Changing a nanobody's side chains against a TRM112-like protein

The nanobody (VHH) in this study covers a largely hydrophobic surface of helices and loops, drawn mostly from the two ends of the target chain. That target is the multifunctional methyltransferase subunit TRM112-like protein from Rhabditomorpha, possibly a single domain of it. All structures and binding changes here are computational predictions, not observations.

Target sequence: MKLLTHNFLSSRFLKNVTNGYPLILRANQIANKEVEFNENFVLNMMPKLDYASLYNAAYSIGEAGNMPASLPDDWETNSSLLMELHRVMLCVEIVDGELECPDTGRKFPIKDGIPNLLVNENEV

Starting nanobody: QVQLVETGGGLVQTGGSLRLSCKASGRISSQYAIGWFRQAPGKERDFVAKILWSGGSTTYADSVKGRFTISRDNASNMVYLLMNNLKPEDTAVYYCAAGLDFLFEEGLLDDIGYWGQGTQVTVSS

The predicted pose of the binder on its target:
């Protein structure tokens, strides 16, 4: 699972969950994948994601690197920051781990890089 | 786990029609989309269409808008791709996919968790 994917995950599909975001991330195995840098992808993605959640997830697994805690106003023209954001979004991969609902504690496994968000009918 | 099985591929003349079917076995999350990608020889897999499992919202690639229609049957867990006015450039292996809705349009194919085996569509002149 890429950290970018984690940024878009929620547990709001569960019964009695109103927030369900961000999911609590626990990484048992992390891989760093080589992904060709694409500046336009990063520029187009940044408005769609929650930066605070990306930073906190990266920090919690020891992968924040040189990410600032707050996104600076000039981020679009900062080439070294764009490259760091690319690394964190796309190159950091959780191979084995767990996602947890922050409201109810419902846990979902990450196996072979795939988050499993499948649930029983009585949970929704 | 979700299992996907495509059917309905084949050979068709330019201007003809085909309907692809995808049978989804297992439980589908409301955050999931089911959709179609296609891969021509020597090319990457391209997004074709998706349908949200909850609410049934549909999205199409520009190259197929007005020609292709995605639909589903909730009772049978079937997803259909009706392909009208087929052109030689539509020739590809078509894959059914299931995963988080966001992943389909952003091209994050490695994080799409479930794929069918593919079905060949060949459009002759």
């Amino acid at each position: 699972m890429k950290l970018l994917t984690h940024n878009f995950l929620s547990s709001r599909f569960l019964k009695n969950v109103t927030n369900g975001y961000p999911l609590i991330l626990r990484a048992n195995q992390i891989a760093n994948k080589e992904v060709e840098f694409n500046e336009n992808f990063v520029l187009n993605m940044m408005p769609k994601l929650d930066y605070a959640s990306l930073y906190n997830a990266a920090y919690s697994i020891g992968e924040a690197g040189n990410m600032p805690a707050s996104l600076p106003d000039d981020w679009e023209t900062n080439s070294s920051l764009l490259m760091e954001l690319h690394r964190v979004m796309l190159c950091v991969e959780i191979v084995d781990g767990e996602l947890e609902c922050p409201d109810t504690g419902r846990k979902f496994p990450i196996k072979d890089g795939i988050p499993n968000l499948l649930v029983n009918e009585n949970e929704v | 786990q979700v299992q996907l099985v495509e059917t309905g591929g084949g050979l068709v003349q330019t201007g003809g029609s085909l309907r692809l079917s995808c049978k989804a076995s297992g439980r589908i999350s409301s955050q999931y989309a089911i959709g179609w990608f296609r891969q021509a020889p020597g090319k990457e897999r391209d997004f074709v269409a998706k349908i949200l499992w909850s609410g049934g919202s549909t999205t199409y690639a520009d190259s197929v808008k007005g020609r292709f229609t995605i639909s589903r049957d909730n009772a049978s867990n079937m997803v259909y791709l009706l392909m009208n006015n087929l052109k030689p450039e539509d020739t590809a292996v078509y894959y059914c996919a299931a995963g988080l809705d966001f992943l389909f349009e952003e091209g994050l194919l490695d994080d799409i968790g479930y794929w069918g085996q593919g079905t060949q569509v060949t459009v002759s002149s």

Numbering runs sequentially along each chain, without an antibody numbering scheme. At the start, the nanobody's CDR1 meets target S10, F13, V119 and E121, while CDR3 lies against target K2, L4, T5, F8, L9, M45 and K48. Each trial alters the parent sequence, meaning the best design so far, and is compared with it. Residues belong to the nanobody unless labelled as the target's.

1. Y32G in CDR1 with Y114R in CDR3 is predicted to bind worse. In the parent, Y32 grazes target P115, L117 and L118, and Y114 grazes target N116 and L118. The variant cannot be placed reliably on the target. Removing one ring and exchanging the other for a charge may leave this nonpolar loop poorly covered.

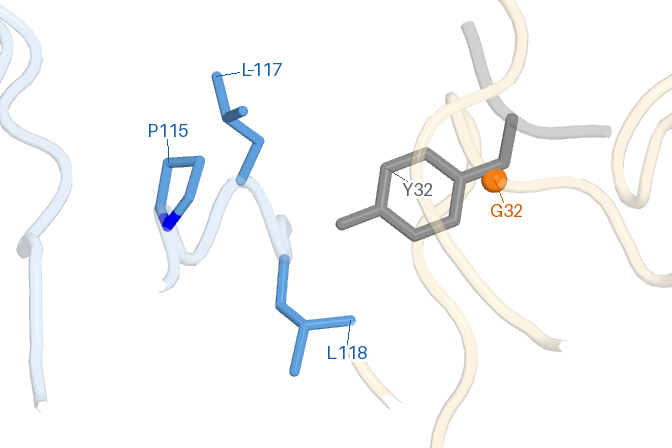
Y32G beside target P115, L117 and L118, with the old side chain in gray, the new one in orange and target residues in blue. These views use one predicted model apiece and draw its polar contacts as dashes; only those that persist from model to model count as bonds in the text.

2. The combination of Q31M, E106D and D110P is predicted to be damaging. Q31 starts out hydrogen-bonded to target S10 and resting on target F13. E106 lies against target M45 and forms a salt bridge with target K48, while D110 makes only slight contact. No dependable pose emerges for the variant. Methionine lacks glutamine's amide, aspartate has a shorter reach and proline constrains the backbone, so any of them could contribute.

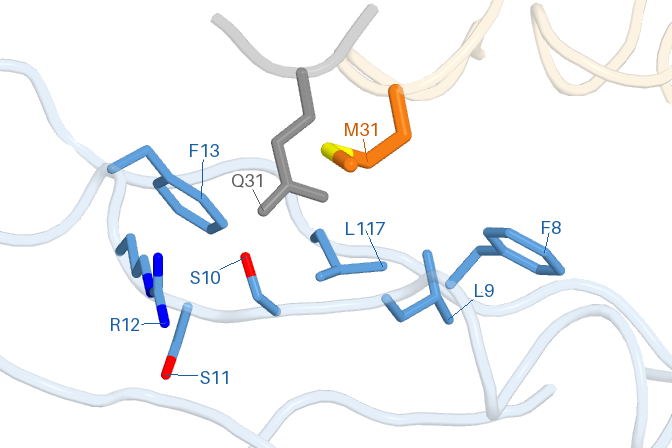
Q31M with nearby target residues, including S10, F13 and L117.

3. L103W and D110S, both in CDR3, are predicted to be tolerated, with about the same binding. Where L103 only brushes target T5, tryptophan packs against target K2, L4 and T5 and hydrogen-bonds to the threonine. S110 stays marginal, and Q31 gains contact with target L117. However, L108 leaves target L4, and D111 loses its hydrogen bonds to target K2 and T5. Gains and losses seem to cancel, and the parent is kept.

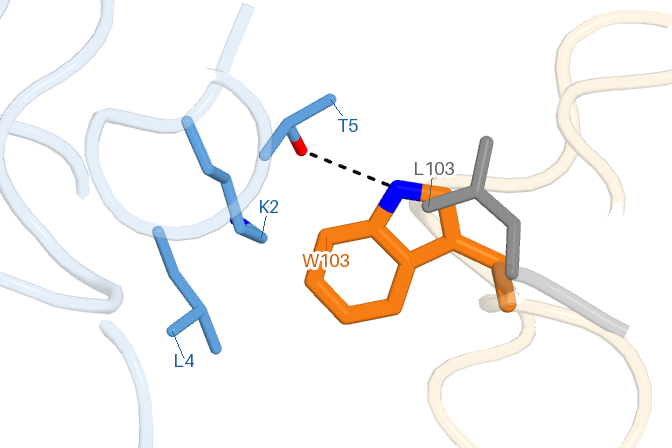
L103W beside target K2, L4 and T5.

4. With S29D and Y32E in CDR1, the nanobody is a poorer predicted binder. The original residues sit lightly against target L117 and L118, with S29 also near target F13 and Y32 near target P115. The variant has no trustworthy pose. Carboxylates are costly to strip of water, which may make them unsuitable for such nonpolar surroundings.

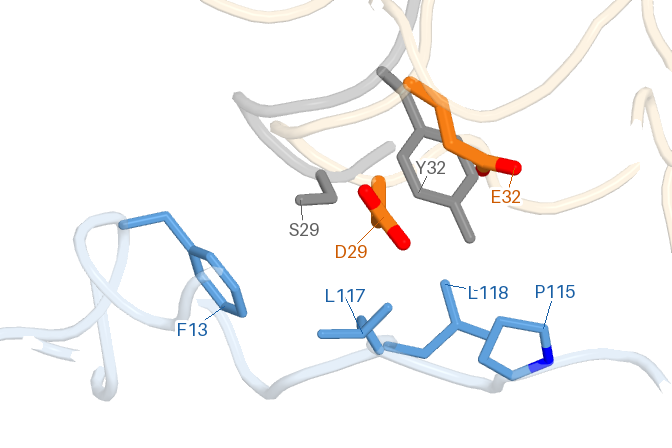
S29D and Y32E near target F13, P115, L117 and L118.

5. A variant carrying R27V, F102I and L108F is expected to be a stronger binder. In CDR3, L108 lies on target K2 and L4, whereas the larger F108 spans target L4, T5, F8 and M45. I102 preserves the contact with target F8. In CDR1, V27 gives up arginine's backbone hydrogen bond to target V119 and its packing on target E121. Elsewhere, Y32 settles on target L117 and hydrogen-bonds to its backbone, Y114 packs against target L118, and E106 loses target M45 and K48. Better hydrophobic packing plausibly outweighs the losses, though no substitution is isolated. All three enter the parent sequence.

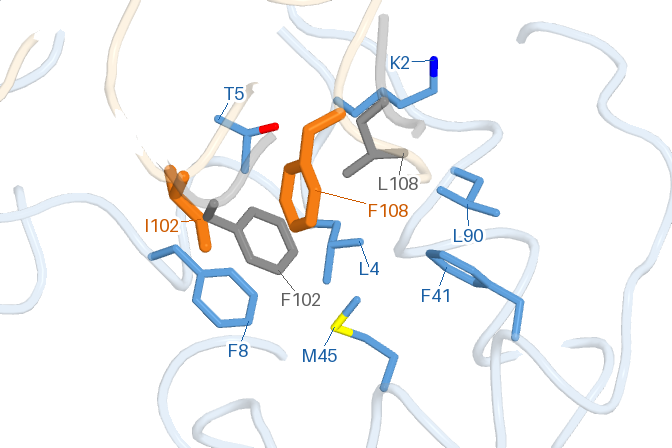
L108F and F102I with target residues including L4, T5, F8 and M45.

6. Y114D alone is predicted to bind worse. Tyrosine rests on target L118, but the short, charged aspartate finds no lasting contact. Y32 also loses its packing and hydrogen bond with target L117. The ring at 114 may therefore both cover the leucine and help seat CDR1.

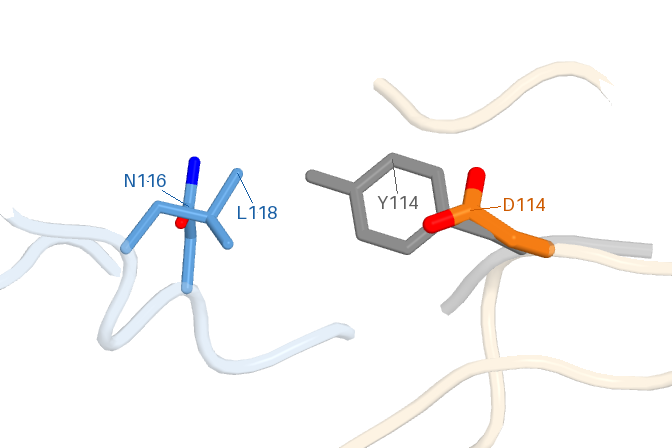
Y114D near target N116 and L118.

7. Pairing Q31V with Y32W gives a poorer predicted binder. Valine keeps glutamine's contact with target F13. Tryptophan stays on target L118 but loses tyrosine's packing and backbone hydrogen bond at target L117. Aromatic character alone may not suffice here, since tryptophan has a different shape and no hydroxyl, although Q31V could share the cost.

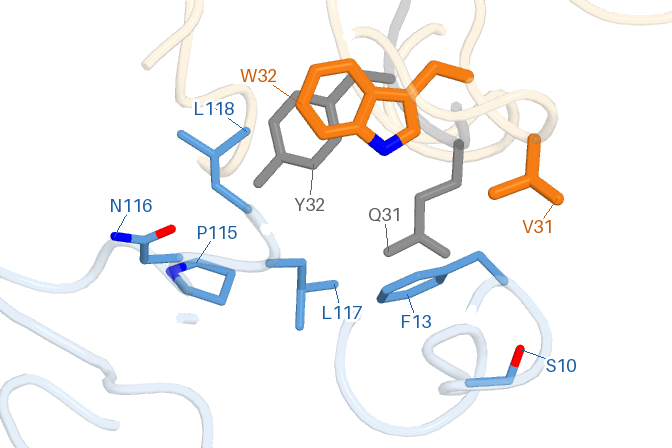
Y32W and Q31V near target S10, F13, L117 and L118.

8. L103V, G107N and Y114V together are expected to make a much weaker binder. In the parent, L103 skims target T5, G107 skims target K2, F41 and L90, and Y114 covers target L118. No reliable complex is obtained. The valines shorten two side chains, and asparagine adds bulk where glycine may allow a tight turn, but these effects cannot be separated.

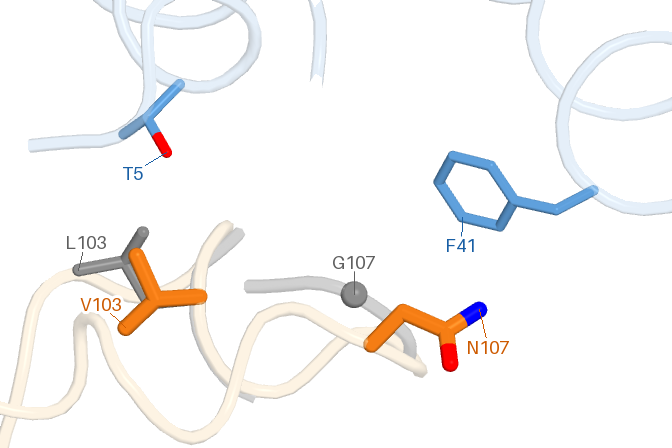
G107N and L103V with target T5 and F41.

9. The single substitution D110G is predicted to be severely damaging. In this parent, D110 forms a salt bridge with target K2, and the glycine variant has no dependable pose. Losing the charge pair and loosening CDR3 could both matter. Serine was tolerated here alongside L103W in trial 3, when the bridge was absent, so an acid is not required in every context.

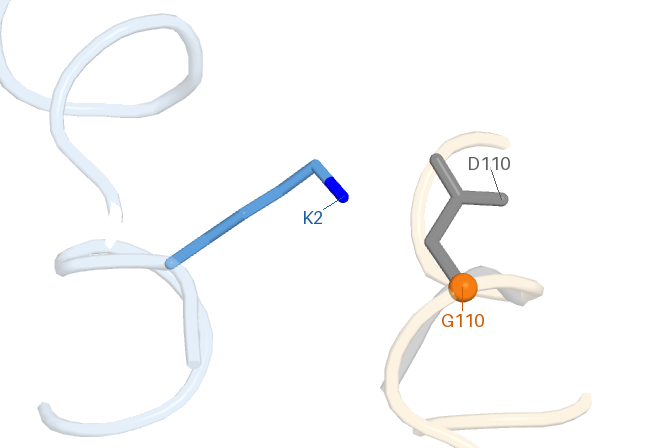
D110G beside target K2.

10. V27R with I28L, which restores the starting arginine in CDR1, is predicted to bind far better. Both positions only graze target L118, before and after, and the light touch of residue 27 moves from target V119 to target N120. D110 gains packing against target K2. Arginine may suit the acidic end of the target chain, but these small contact changes do not explain so large a gain. Both substitutions are carried forward.

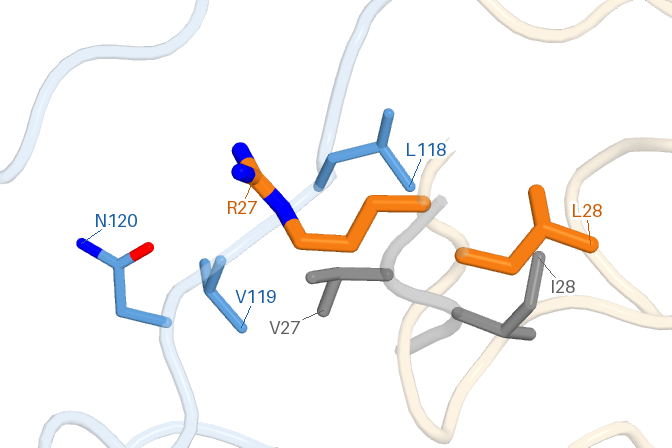
V27R and I28L near target L118, V119 and N120.

11. Introducing R27S, D110E and Y114K yields a much poorer predicted binder. Serine, like arginine, only skims the end of the target chain. E110 keeps the salt bridge with target K2 but loses aspartate's packing against it, and K114 loses tyrosine's light contact with target L118. Preserving the charge pair is not enough to offset the combined changes.

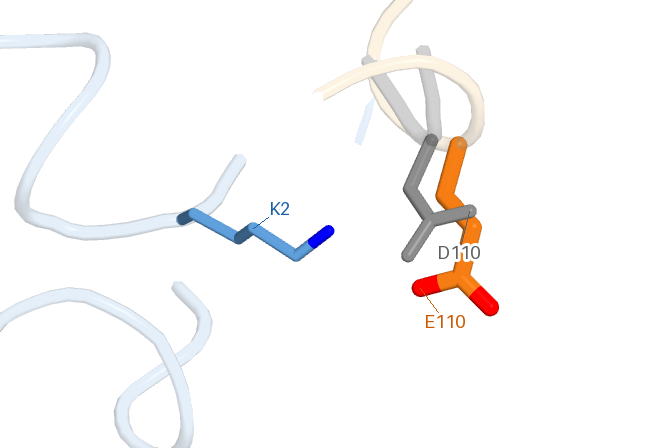
D110E beside target K2.

12. L109S in CDR3 is predicted to be advantageous. Neither leucine nor serine makes steady contact with the target, so the interface offers no explanation. A small polar residue might suit the loop's shape or its exposure to water. S109 joins the parent sequence.

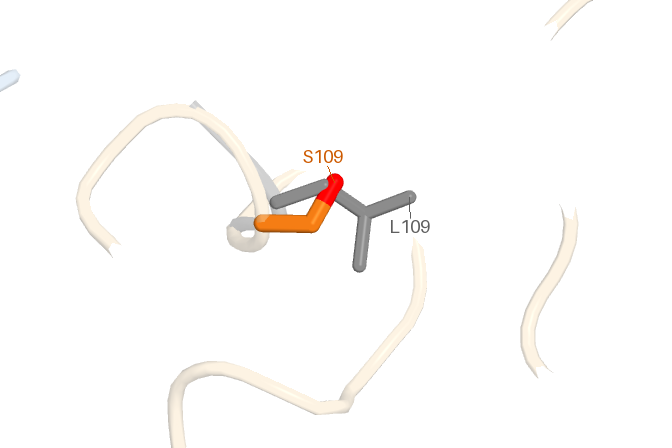
L109S, with no target residue close enough to be drawn.

13. The variant with R27T, Q31F and G107S is predicted to bind far worse. Q31 rests on target F13 and hydrogen-bonds to the backbone of target L117, whereas phenylalanine, unable to make that bond, packs on target F8 instead. T27 loses arginine's slight contact with target E121, and S107 loses glycine's with target K2, F41 and L90. F108 also leaves target M45, and D110 no longer packs on target K2. Both loops appear to be disturbed.

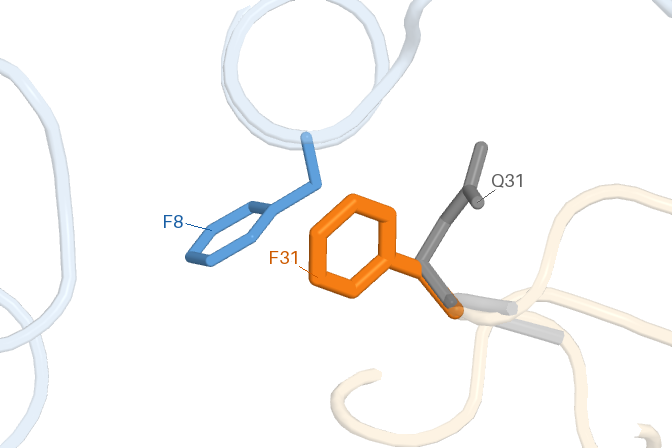
Q31F beside target F8, with the old binder laid onto the new pose.

14. L52E in CDR2, with F104L and E106L in CDR3, makes a better predicted binder. Positions 52 and 104 have no steady target contact before or after. E106 brushes target F41, while L106 brushes target L4 and M45, nonpolar neighbors that may prefer leucine. The larger changes lie elsewhere: R27 now packs on target E121, L100 on target P115 and L103 on target T5, while F108 lets go of target T5, F8 and M45. The gain may reflect this resettling, and all three substitutions are kept.

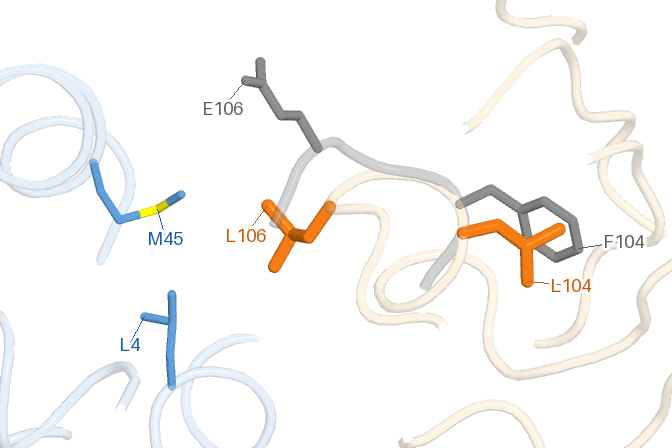
E106L and F104L with target L4 and M45.

15. S29G, Y32S and L106N in combination are predicted to be strongly damaging. G29 loses serine's hydrogen bond to the backbone of target V119. S32 merely grazes target L118, giving up tyrosine's packing and its bond to target L117, and N106 makes no steady contact. L100 and L103 leave target P115, and F108 leaves target K2. D110 gains a salt bridge to target K2 and D111 a hydrogen bond to target T5, but these apparently cannot compensate.

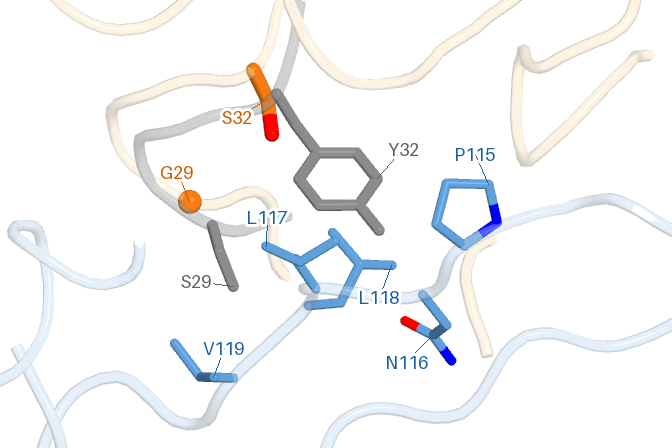
Y32S and S29G along the target segment from P115 to V119.

16. With S30R, Y32R and F108L, the nanobody is expected to be a far weaker binder. In the parent, S30 just reaches target F13, Y32 holds target L117 and L118, and F108 packs against target K2, L4 and L90. The variant cannot be positioned with confidence. Losing a ring from each loop while adding charges near nonpolar residues is a plausible cause.

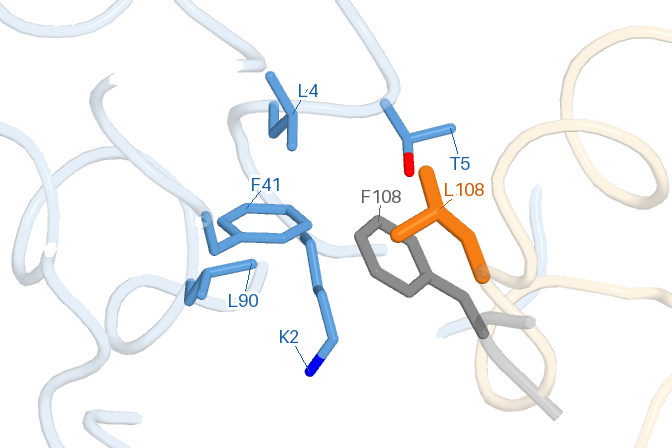
F108L near target K2, L4, T5, F41 and L90.

The best design is the one from trial 14, which differs from the start by I28L, L52E, F102I, F104L, E106L, L108F and L109S. It is predicted to bind far better than the starting nanobody, with a confidently modelled interface.

Final nanobody: QVQLVETGGGLVQTGGSLRLSCKASGRLSSQYAIGWFRQAPGKERDFVAKIEWSGGSTTYADSVKGRFTISRDNASNMVYLLMNNLKPEDTAVYYCAAGLDILLELGFSDDIGYWGQGTQVTVSS

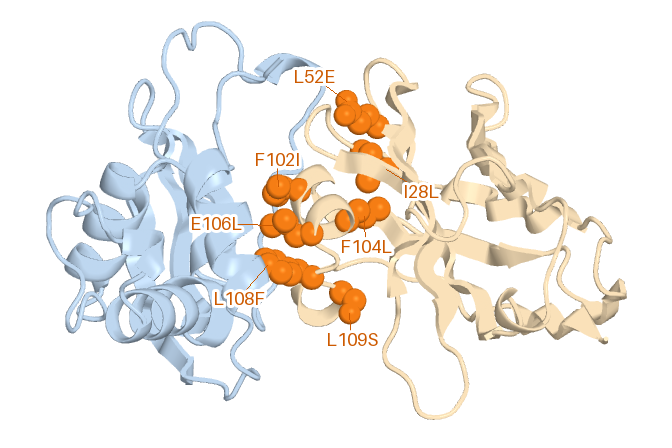
The whole final complex, with the target in pale blue, the binder in pale orange and side chains that differ from the start as orange spheres.

Against this target, the predictions favor hydrophobic coverage edged with hydrogen bonds to the target backbone. Target L117 and L118 are best served by tyrosines at 32 and 114. Every variant replacing either fares worse, though only Y114D is tested alone. The rest of CDR1 supplies polar partners: R27 forms a salt bridge with target E121, S29 bonds to the backbone of target V119, and Q31 bonds to that of target S10 while resting on target F13.

In CDR3, the favored design places nonpolar side chains across the site: L100 on target L9, P115 and L117, I102 on target F8, L103 on target T5 and P115, and F108 on target K2, L4 and L90. D111 bonds to the backbone of target K2 despite the like charge of target E93 nearby. The predictions also favor aspartate at 110, although its salt bridge comes and goes, and serine at 109, away from the interface. They argue against charged or small residues at 32 and 114, glycine at 110 and, less certainly, replacing G107.